The target was the intein N-terminal splicing region from Chryseobacterium.

Target sequence: MRRTLPLLALLFFISLSTQVFGQSLVIETLDSYNKMGMTEFQNEVKKMNFKLSDKTQSADFVLNEYEHPTYKFKLSKFEYIKDKSQNRIEFEFNNLHDYKKYMEALQRGGYKETEKGKTITKEPYVDYYKGKQHIRMVLPKENQSAPYSILVFK

Starting nanobody, numbered sequentially rather than by an antibody scheme: QVQLVESGGGLVQAGGSLRLSCTASGRIPRARNFAWFRQAPGKEREFLATVYWRGNDKYYMDSVKGRFTISRDKGKNTVYLQMDSLKPEDTAVYYCTAFRSAIADFAYWGQGTQVTVSS

The predicted pose of the binder on its target:
Amino acid sequence: MRRTLPLLALLFFISLSTQVFGQSLVIETLDSYNKMGMTEFQNEVKKMNFKLSDKTQSADFVLNEYEHPTYKFKLSKFEYIKDKSQNRIEFEFNNLHDYKKYMEALQRGGYKETEKGKTITKEPYVDYYKGKQHIRMVLPKENQSAPYSILVFK
Amino acid sequence: QVQLVESGGGLVQAGGSLRLSCTASGRIPRARNFAWFRQAPGKEREFLATVYWRGNDKYYMDSVKGRFTISRDKGKNTVYLQMDSLKPEDTAVYYCTAFRSAIADFAYWGQGTQVTVSS
Repeated sequence: MRRTLPLLALLFFISLSTQVFGQSLVIETLDSYNKMGMTEFQNEVKKMNFKLSDKTQSADFVLNEYEHPTYKFKLSKFEYIKDKSQNRIEFEFNNLHDYKKYMEALQRGGYKETEKGKTITKEPYVDYYKGKQHIRMVLPKENQSAPYSILVFK
Repeated sequence: QVQLVESGGGLVQAGGSLRLSCTASGRIPRARNFAWFRQAPGKEREFLATVYWRGNDKYYMDSVKGRFTISRDKGKNTVYLQMDSLKPEDTAVYYCTAFRSAIADFAYWGQGTQVTVSS
């Protein structure tokens, strides 16, 4: 009975931990991508089977976006030329479970909500700060169930 | 790299109309929005309107809603701003731009076109 109960509880924890870890990129990992150049970032996301899906170079910024061929998640790295405060990693995903995991991580990490608004295309967003660390959560448009985005500013 | 070229500006009397055009040279990436901004001397650029390039979702600032109409013609690679009931306070340089992310990251800007509305 004792060995059966601990094994079931362990399998339950392993299953939940594996499911969360295998389906989302944690905030610390996203923040680490901000500290890389574009080549190193490409090498890291290719290990997770992300493929380059968009490359934009403008007078104001460089954007490289990668898409997972199976899950259609998107990882993007923005590097601004003049206004470095906009440098960030964007992770676009499609499920409420991962959103709730990010919200739990923000709370545990001591982030404080500072502002709510809507994007120019009407997605609701909420800003969170911990000192200088800035994270924006973007929710689906009204009447849509996806996508979500987490923006981790450098 | 995409270049945007605005045209159609000029001098017009209050109450008049102008139609601005923004023509893109080069291939427009798939999921882009186009926007019109304006900038009066000594002021910051002001967002006016946006249209989703692949769809047709449109949004307007309250200051121009009902007077300005944004549209696009994919066959001509062109975005339009129809401006009606013009007022002297609409005098500005008008810019078009393209962006794509959940935050408005304006990738490409045109050179601008001057609109002057006389009283």

All structures and binding effects described here came from computation, and none was measured.

## Round 1: N33E

In terms of predicted binding, N33E made the binder superior to the starting design. In CDR1, N33 had only grazed target T121. The glutamate formed a salt bridge with target K141, although it also lay near the like-charged target E123.

The pose shifted as well. Binder D57 gave up its own bridge to K141, and binder Y59 left target K122. In the framework, F37 settled against target I120, while F47 moved from there to target T121 and K122. The new charge pairing and the repacking may both have contributed. The N33E variant became the incumbent, the best design so far.

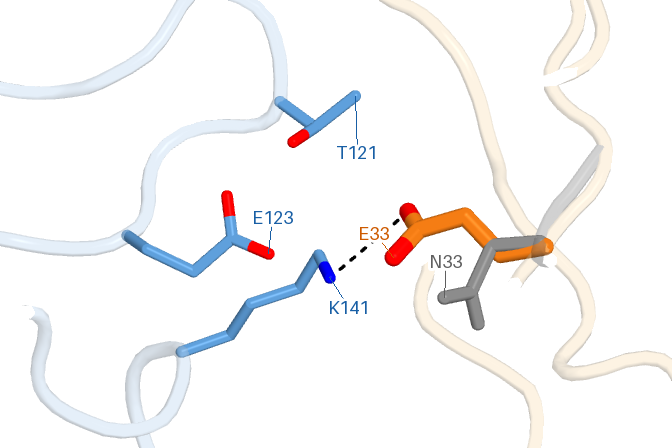
N33E with target T121, E123 and K141, the old binder laid onto the new pose (old side chain gray, new one orange, target residues blue). Throughout, dashed lines are the polar contacts of just the one model drawn; the description keeps to bonds found in a majority of the models.

## Round 2: E33D, Y59D and S101I

Introduced into the incumbent, E33D, Y59D and S101I produced a large loss in predicted binding. Beforehand, E33 had paired with target K141, and Y59 in CDR2 had rested on target K141 and E142. S101 in CDR3 had touched target F78 and hydrogen-bonded to target R88 and E90.

The variant could not be placed reliably, so its contacts were unknown. A shorter acid at 33, a missing ring at 59 or a missing hydroxyl at 101 could each have mattered. None of the three was kept.

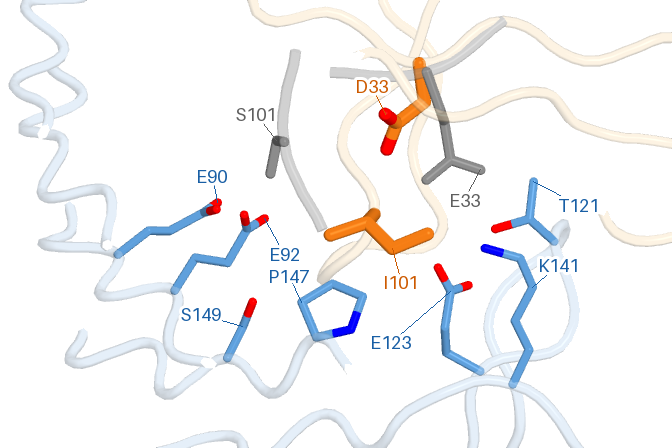
S101I and E33D, with the variant laid onto the earlier pose, near target E90, T121, E123 and K141.

## Round 3: A102P

The binder bearing A102P was predicted to engage the target far more tightly than the incumbent did. In CDR3, A102 had packed against target V138 and made a backbone hydrogen bond to target E90. Proline kept the packing and lost the bond. Elsewhere, binder R30 gained contacts with target S53 and D54, binder R54 bonded to the backbone of target K72, and binder Y59 left target E142.

The local contacts did not explain so large a gain. Because proline restricts the backbone, it may have held CDR3 in a shape suited to the target. A102P was carried forward.

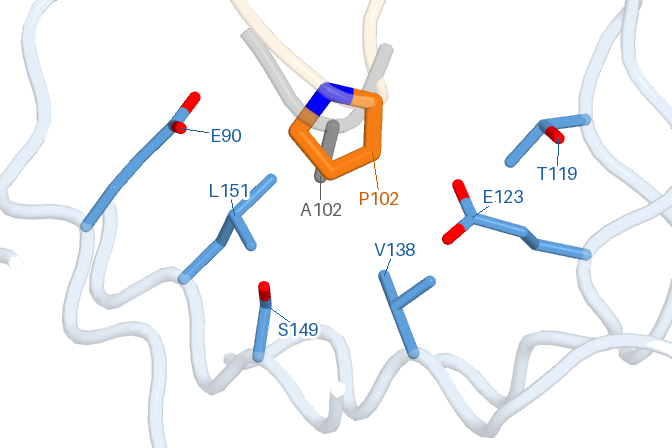
A102P with target E90, V138 and L151.

## Round 4: P102E

For the P102E variant, computed binding deteriorated sharply. The glutamate still touched target V138 and added a hydrogen bond to target S149, but it brought a negative charge close to target E92 and E123. Binder E33 also lost its contacts with target T121, and binder T50 left target K141.

Repulsion from the two acids, perhaps together with a looser loop, probably cost more than the new bond returned. Proline stayed.

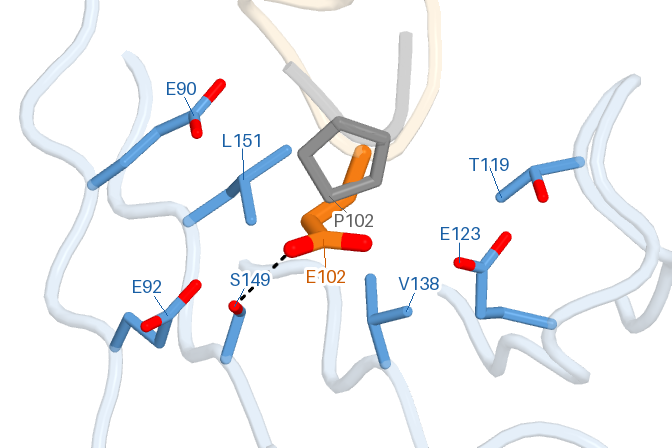
P102E with target E92, E123, V138 and S149.

## Round 5: Y52S

The Y52S mutation hurt predicted binding badly. In CDR2, Y52 had hydrogen-bonded to target E123 and K141 while lying against K141 and target P147. Serine made no lasting contact with the target.

Binder Y59 picked up contacts with target E142 and Q144, but binder E33 came away from target T121. Serine has a hydroxyl too, so the likely problem was the loss of the ring, which supplied both reach and packing surface. The incumbent kept Y52.

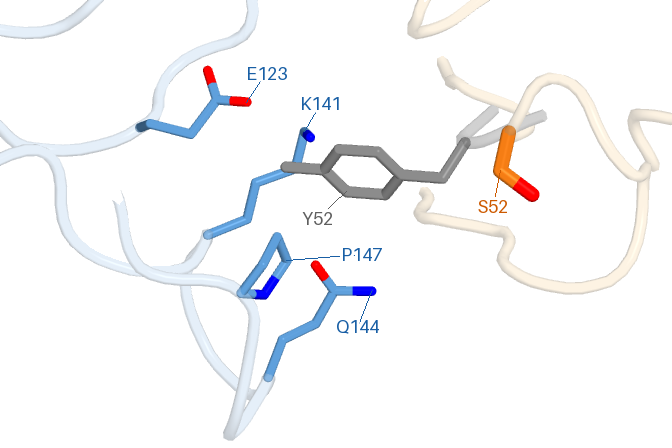
Y52S with target E123, K141, Q144 and P147.

## Round 6: R54Y, R100F and S101W

In terms of modelled binding, R54Y, R100F and S101W made the binder far inferior to the incumbent. R54 in CDR2 had formed a salt bridge with target E67 and bonded to the backbone of target K72. R100 in CDR3 had paired with target D54, bonded to target T56 and leaned on target L63. S101 had bonded to target R88 and E90.

No dependable pose emerged for the variant. Three aromatic rings plausibly removed polar pairings and crowded the interface, but their separate effects could not be told apart. All three were discarded.

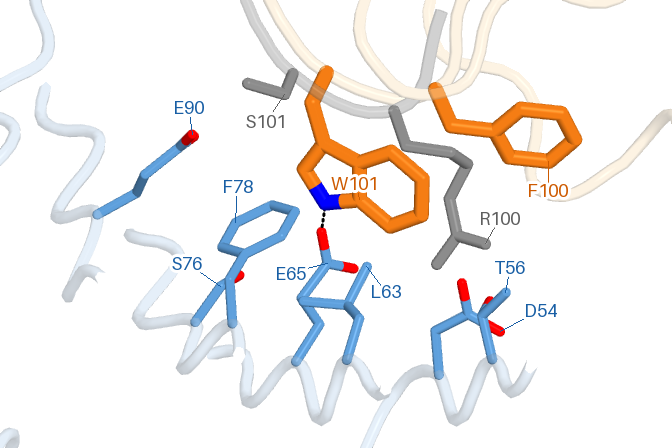
S101W and R100F with target D54, T56, L63, F78 and E90.

## Round 7: R30E

Placed in the incumbent, R30E produced a loss in predicted binding. R30 in CDR1 had lain against target S53 and D54 and hydrogen-bonded to the S53 backbone. The glutamate lost these contacts and only brushed target E65.

With D54 and E65, this part of the target was acidic, so a negative side chain was probably a poor match for it. Arginine was retained.

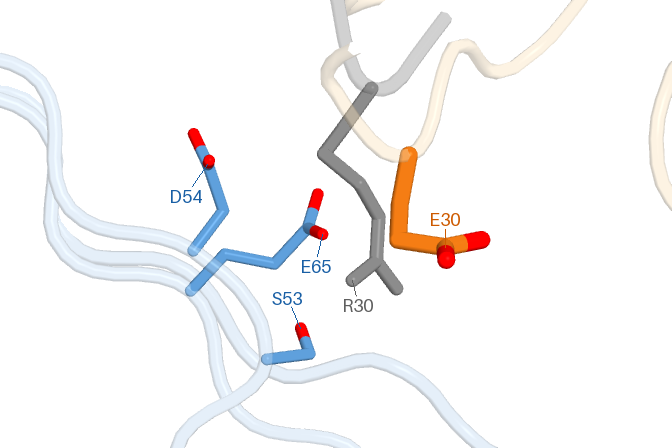
R30E with target S53, D54 and E65.

## Round 8: G55S, I103E and F106A

The binder bearing G55S, I103E and F106A was expected to engage the target more tightly than the incumbent did. Position 55 in CDR2 had no stable contact before or after. In CDR3, E103 preserved the isoleucine's packing on target R88 and L151, lost that on target F153, and added a salt bridge to target R136. A106 still touched target F61 and F78 but no longer reached target Y80.

Binder R30 moved from target S53 and D54 to a salt bridge with target E67, and binder R32 and R100 gained packing on target E92 and E65, respectively. The R136 bridge was a plausible source of the gain, but no mutation was tested alone. All three entered the incumbent.

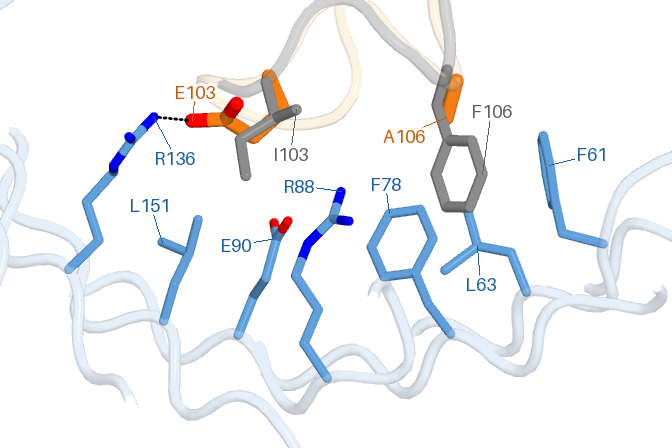
I103E and F106A with target F61, F78, R88, R136 and L151.

## Round 9: R54Y

For the R54Y variant, predicted binding persisted essentially unchanged. Binder R54 had paired with target E67 and rested on target K72, whereas the tyrosine found no steady partner. Binder R30 meanwhile gained backbone-mediated hydrogen bonds with target K72 and K74, though it came near the positive charge of K74.

The salt bridge from position 54 apparently contributed little, as often happens when water competes for both charges. The incumbent stood.

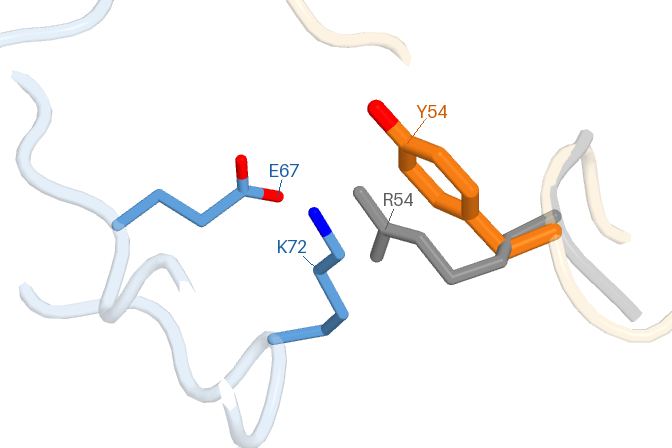
R54Y with target E67 and K72.

## Round 10: Y59W

The Y59W mutation was about neutral for computed binding. Like the tyrosine, tryptophan lay against target K122 and K141. It also reached target Q144 and hydrogen-bonded to the backbone of target E142.

Elsewhere, binder R54 gained a bond to the backbone of target K72, and binder R100 lost its packing on target E65. The extra contacts brought no net benefit, which suggested that either ring covered the two lysines adequately. Y59 remained.

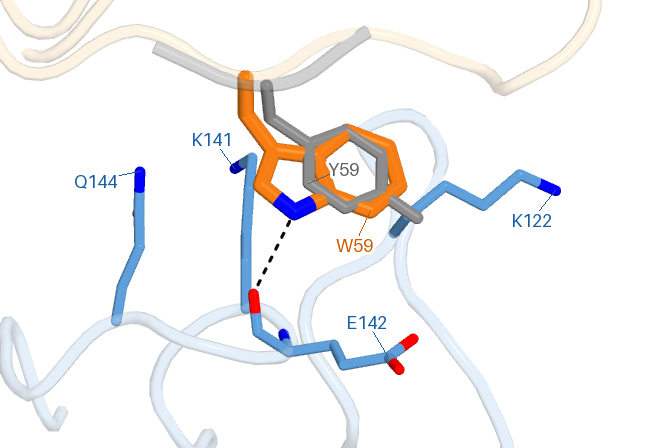
Y59W with target K122, K141, E142 and Q144.

## Round 11: Y52W

In terms of predicted binding, Y52W left the binder on par with the incumbent. Tryptophan lost the tyrosine's hydrogen bonds to target E123 and K141, but it packed against both residues and target P147, and it bonded to target Q144.

Set beside Y52S, this suggested that position 52 needed a large ring on this surface more than it needed those particular hydrogen bonds. The mutation was not adopted.

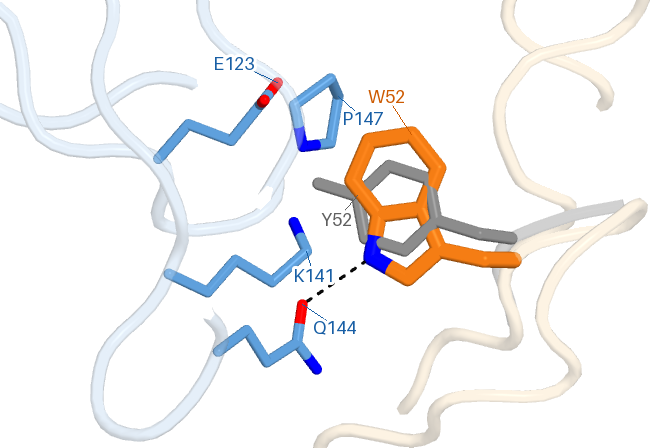
Y52W with target E123, K141, Q144 and P147.

## Round 12: R30S, R54S and K58T

Introduced together, R30S, R54S and K58T produced no appreciable change in modelled binding. Both arginines had formed salt bridges with target E67. S30 only skimmed target S53, D54, E65 and K74, and S54 had no persistent contact. In CDR2, T58 kept the lysine's hydrogen bond to target Q144, which ran through the binder's backbone.

Since both bridges vanished at no evident cost, E67 seemed a minor anchor. The incumbent was unchanged.

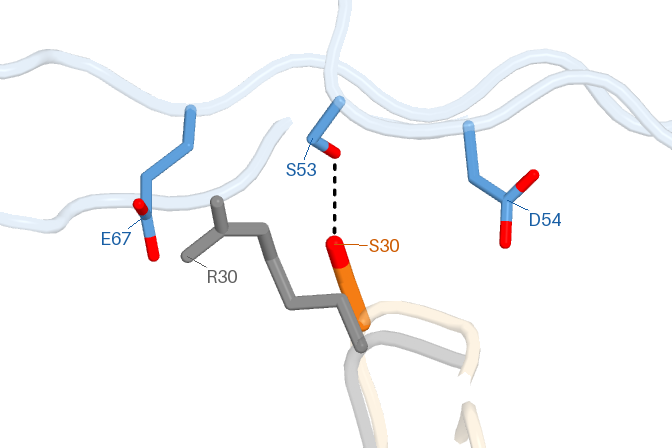
R30S with target S53, D54 and E67.

## Round 13: D105N

The binder bearing D105N was predicted to hold the target far less tightly than the incumbent did. D105 in CDR3 had made a salt bridge with target R88 and a hydrogen bond with target Y80. Asparagine maintained neither. The pose shifted, separating binder R30 from target E67 and binder E33 from target T121.

Asparagine is nearly the same size as aspartate, so the negative charge was probably what secured this part of the loop. D105 was kept.

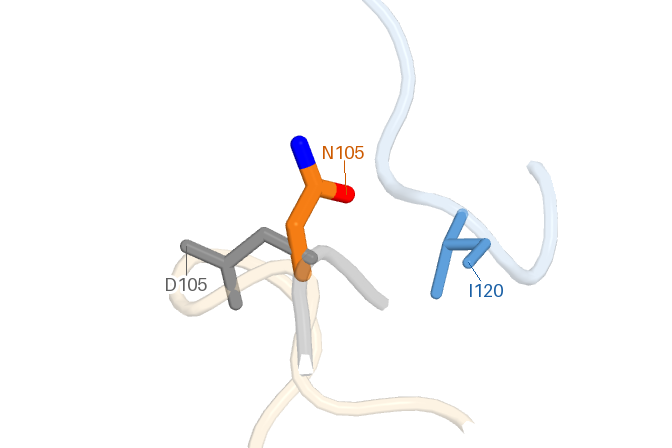
D105N with target I120, the old binder laid onto the new pose.

## Round 14: R54S

For the R54S variant, expected binding stayed about the same. Serine gave up the arginine's salt bridge with target E67 and its packing on target K72, and it formed nothing stable in their place.

A small side chain and a large one had now both replaced R54 without clear effect, which marked the position as tolerant. The incumbent retained its arginine.

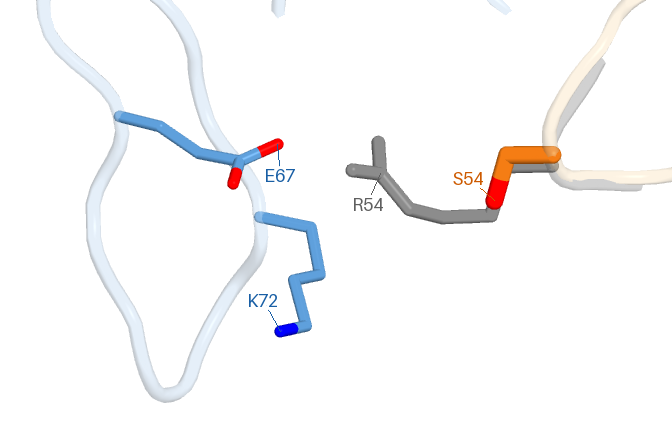
R54S with target E67 and K72.

## Round 15: E33I, K58P and F99V

The combination of E33I, K58P and F99V hurt predicted binding severely. E33 had bridged to target K141 and hydrogen-bonded to target T121. The backbone of K58 had bonded to target Q144, and F99 in CDR3 had covered target I120 and T121.

The variant's placement was too uncertain to reveal new contacts. Isoleucine cannot pair with lysine, proline may have distorted CDR2, and valine offers less surface than phenylalanine, but the loss could not be assigned to any one of them. The set was dropped.

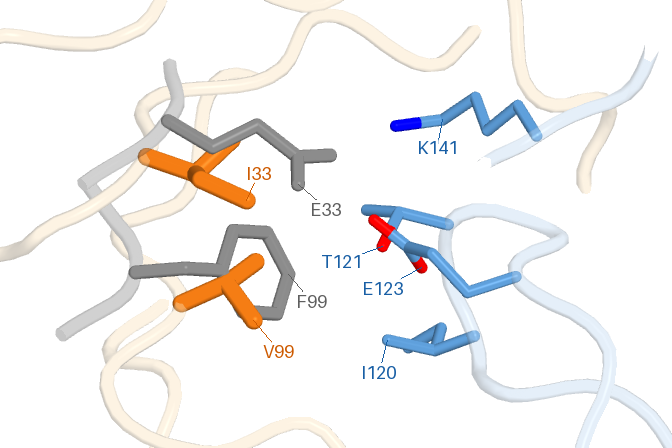
E33I and F99V with target I120, T121, E123 and K141.

## Round 16: F99L

As far as computed binding went, F99L left the binder level with the incumbent. Leucine kept the contact with target I120 but lost the one with target T121. Binder A104 also came against I120, binder D105 packed on target Y80, and binder R27 paired with target D54. Binder R100, however, lost its bridge to target E65.

A fairly large hydrophobic side chain thus seemed sufficient at 99, perhaps helped by these adjustments. F99 stayed in the incumbent.

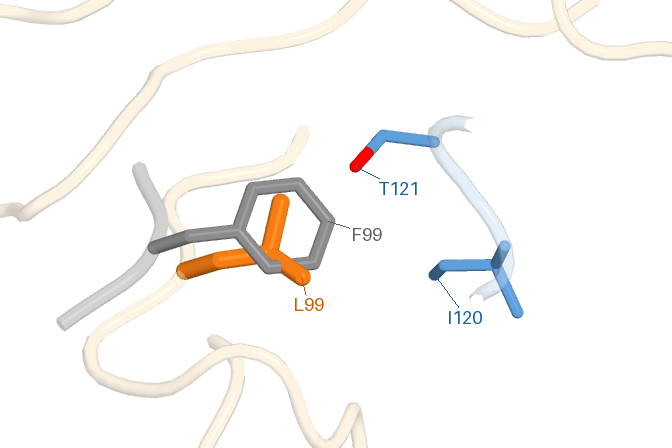
F99L with target I120 and T121.

## Round 17: E33T

Introduced into the incumbent, E33T produced a large loss in predicted binding. The glutamate had held target K141 through a salt bridge and target T121 through packing and a hydrogen bond. With threonine, no trustworthy pose was found.

This single mutation isolated position 33. Threonine is short, branched and uncharged, so it probably could not replace the link to K141. E33 was retained.

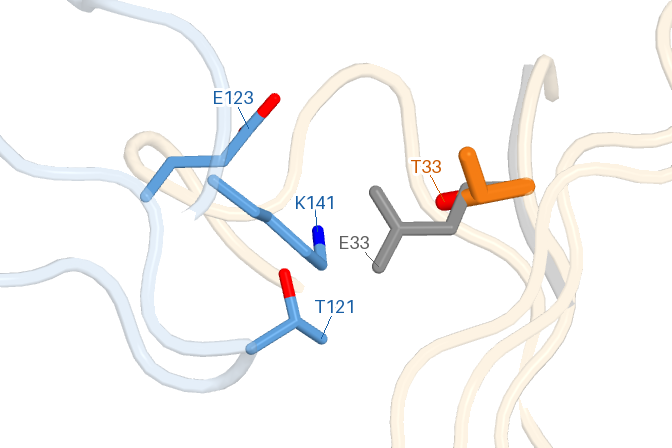
E33T, with the variant laid onto the earlier pose, near target T121, E123 and K141.

## The resulting design

The best design was the one from round 8, carrying N33E, G55S, A102P, I103E and F106A. It was predicted to bind far better than the starting nanobody, and its interface was modelled with confidence.

Final sequence: QVQLVESGGGLVQAGGSLRLSCTASGRIPRAREFAWFRQAPGKEREFLATVYWRSNDKYYMDSVKGRFTISRDKGKNTVYLQMDSLKPEDTAVYYCTAFRSPEADAAYWGQGTQVTVSS

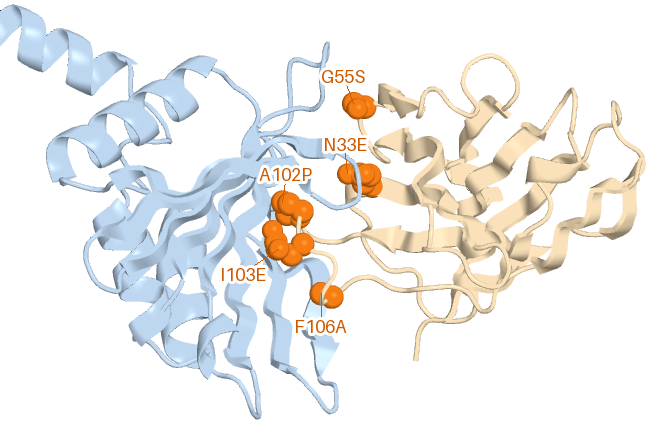
The whole final complex, with the target pale blue, the binder pale orange and the side chains that differ from the start as orange spheres.

## What the predictions favored

The predictions favored acidic binder residues facing the target's basic ones. The clearest cases were glutamate at 33 against target K141 and aspartate at 105 against target R88 and Y80. Glutamate at 103, facing target R136, fitted the same pattern but was tested only with other mutations. They also favored proline at binder position 102, over target V138, and a large aromatic residue at 52, over target K141 and P147.

Other binder positions allowed a choice: tyrosine or tryptophan at 59, phenylalanine or leucine at 99, and arginine, tyrosine or serine at 54. Keeping binder R100 and S101 beside the target's acids looked prudent, although the evidence came only from combined mutations.

The changes to avoid, by these predictions, were removing the charge at binder position 33 or 105, shrinking the side chain at 52, and placing an acid at 30 or 102, where the neighboring target surface was already negative.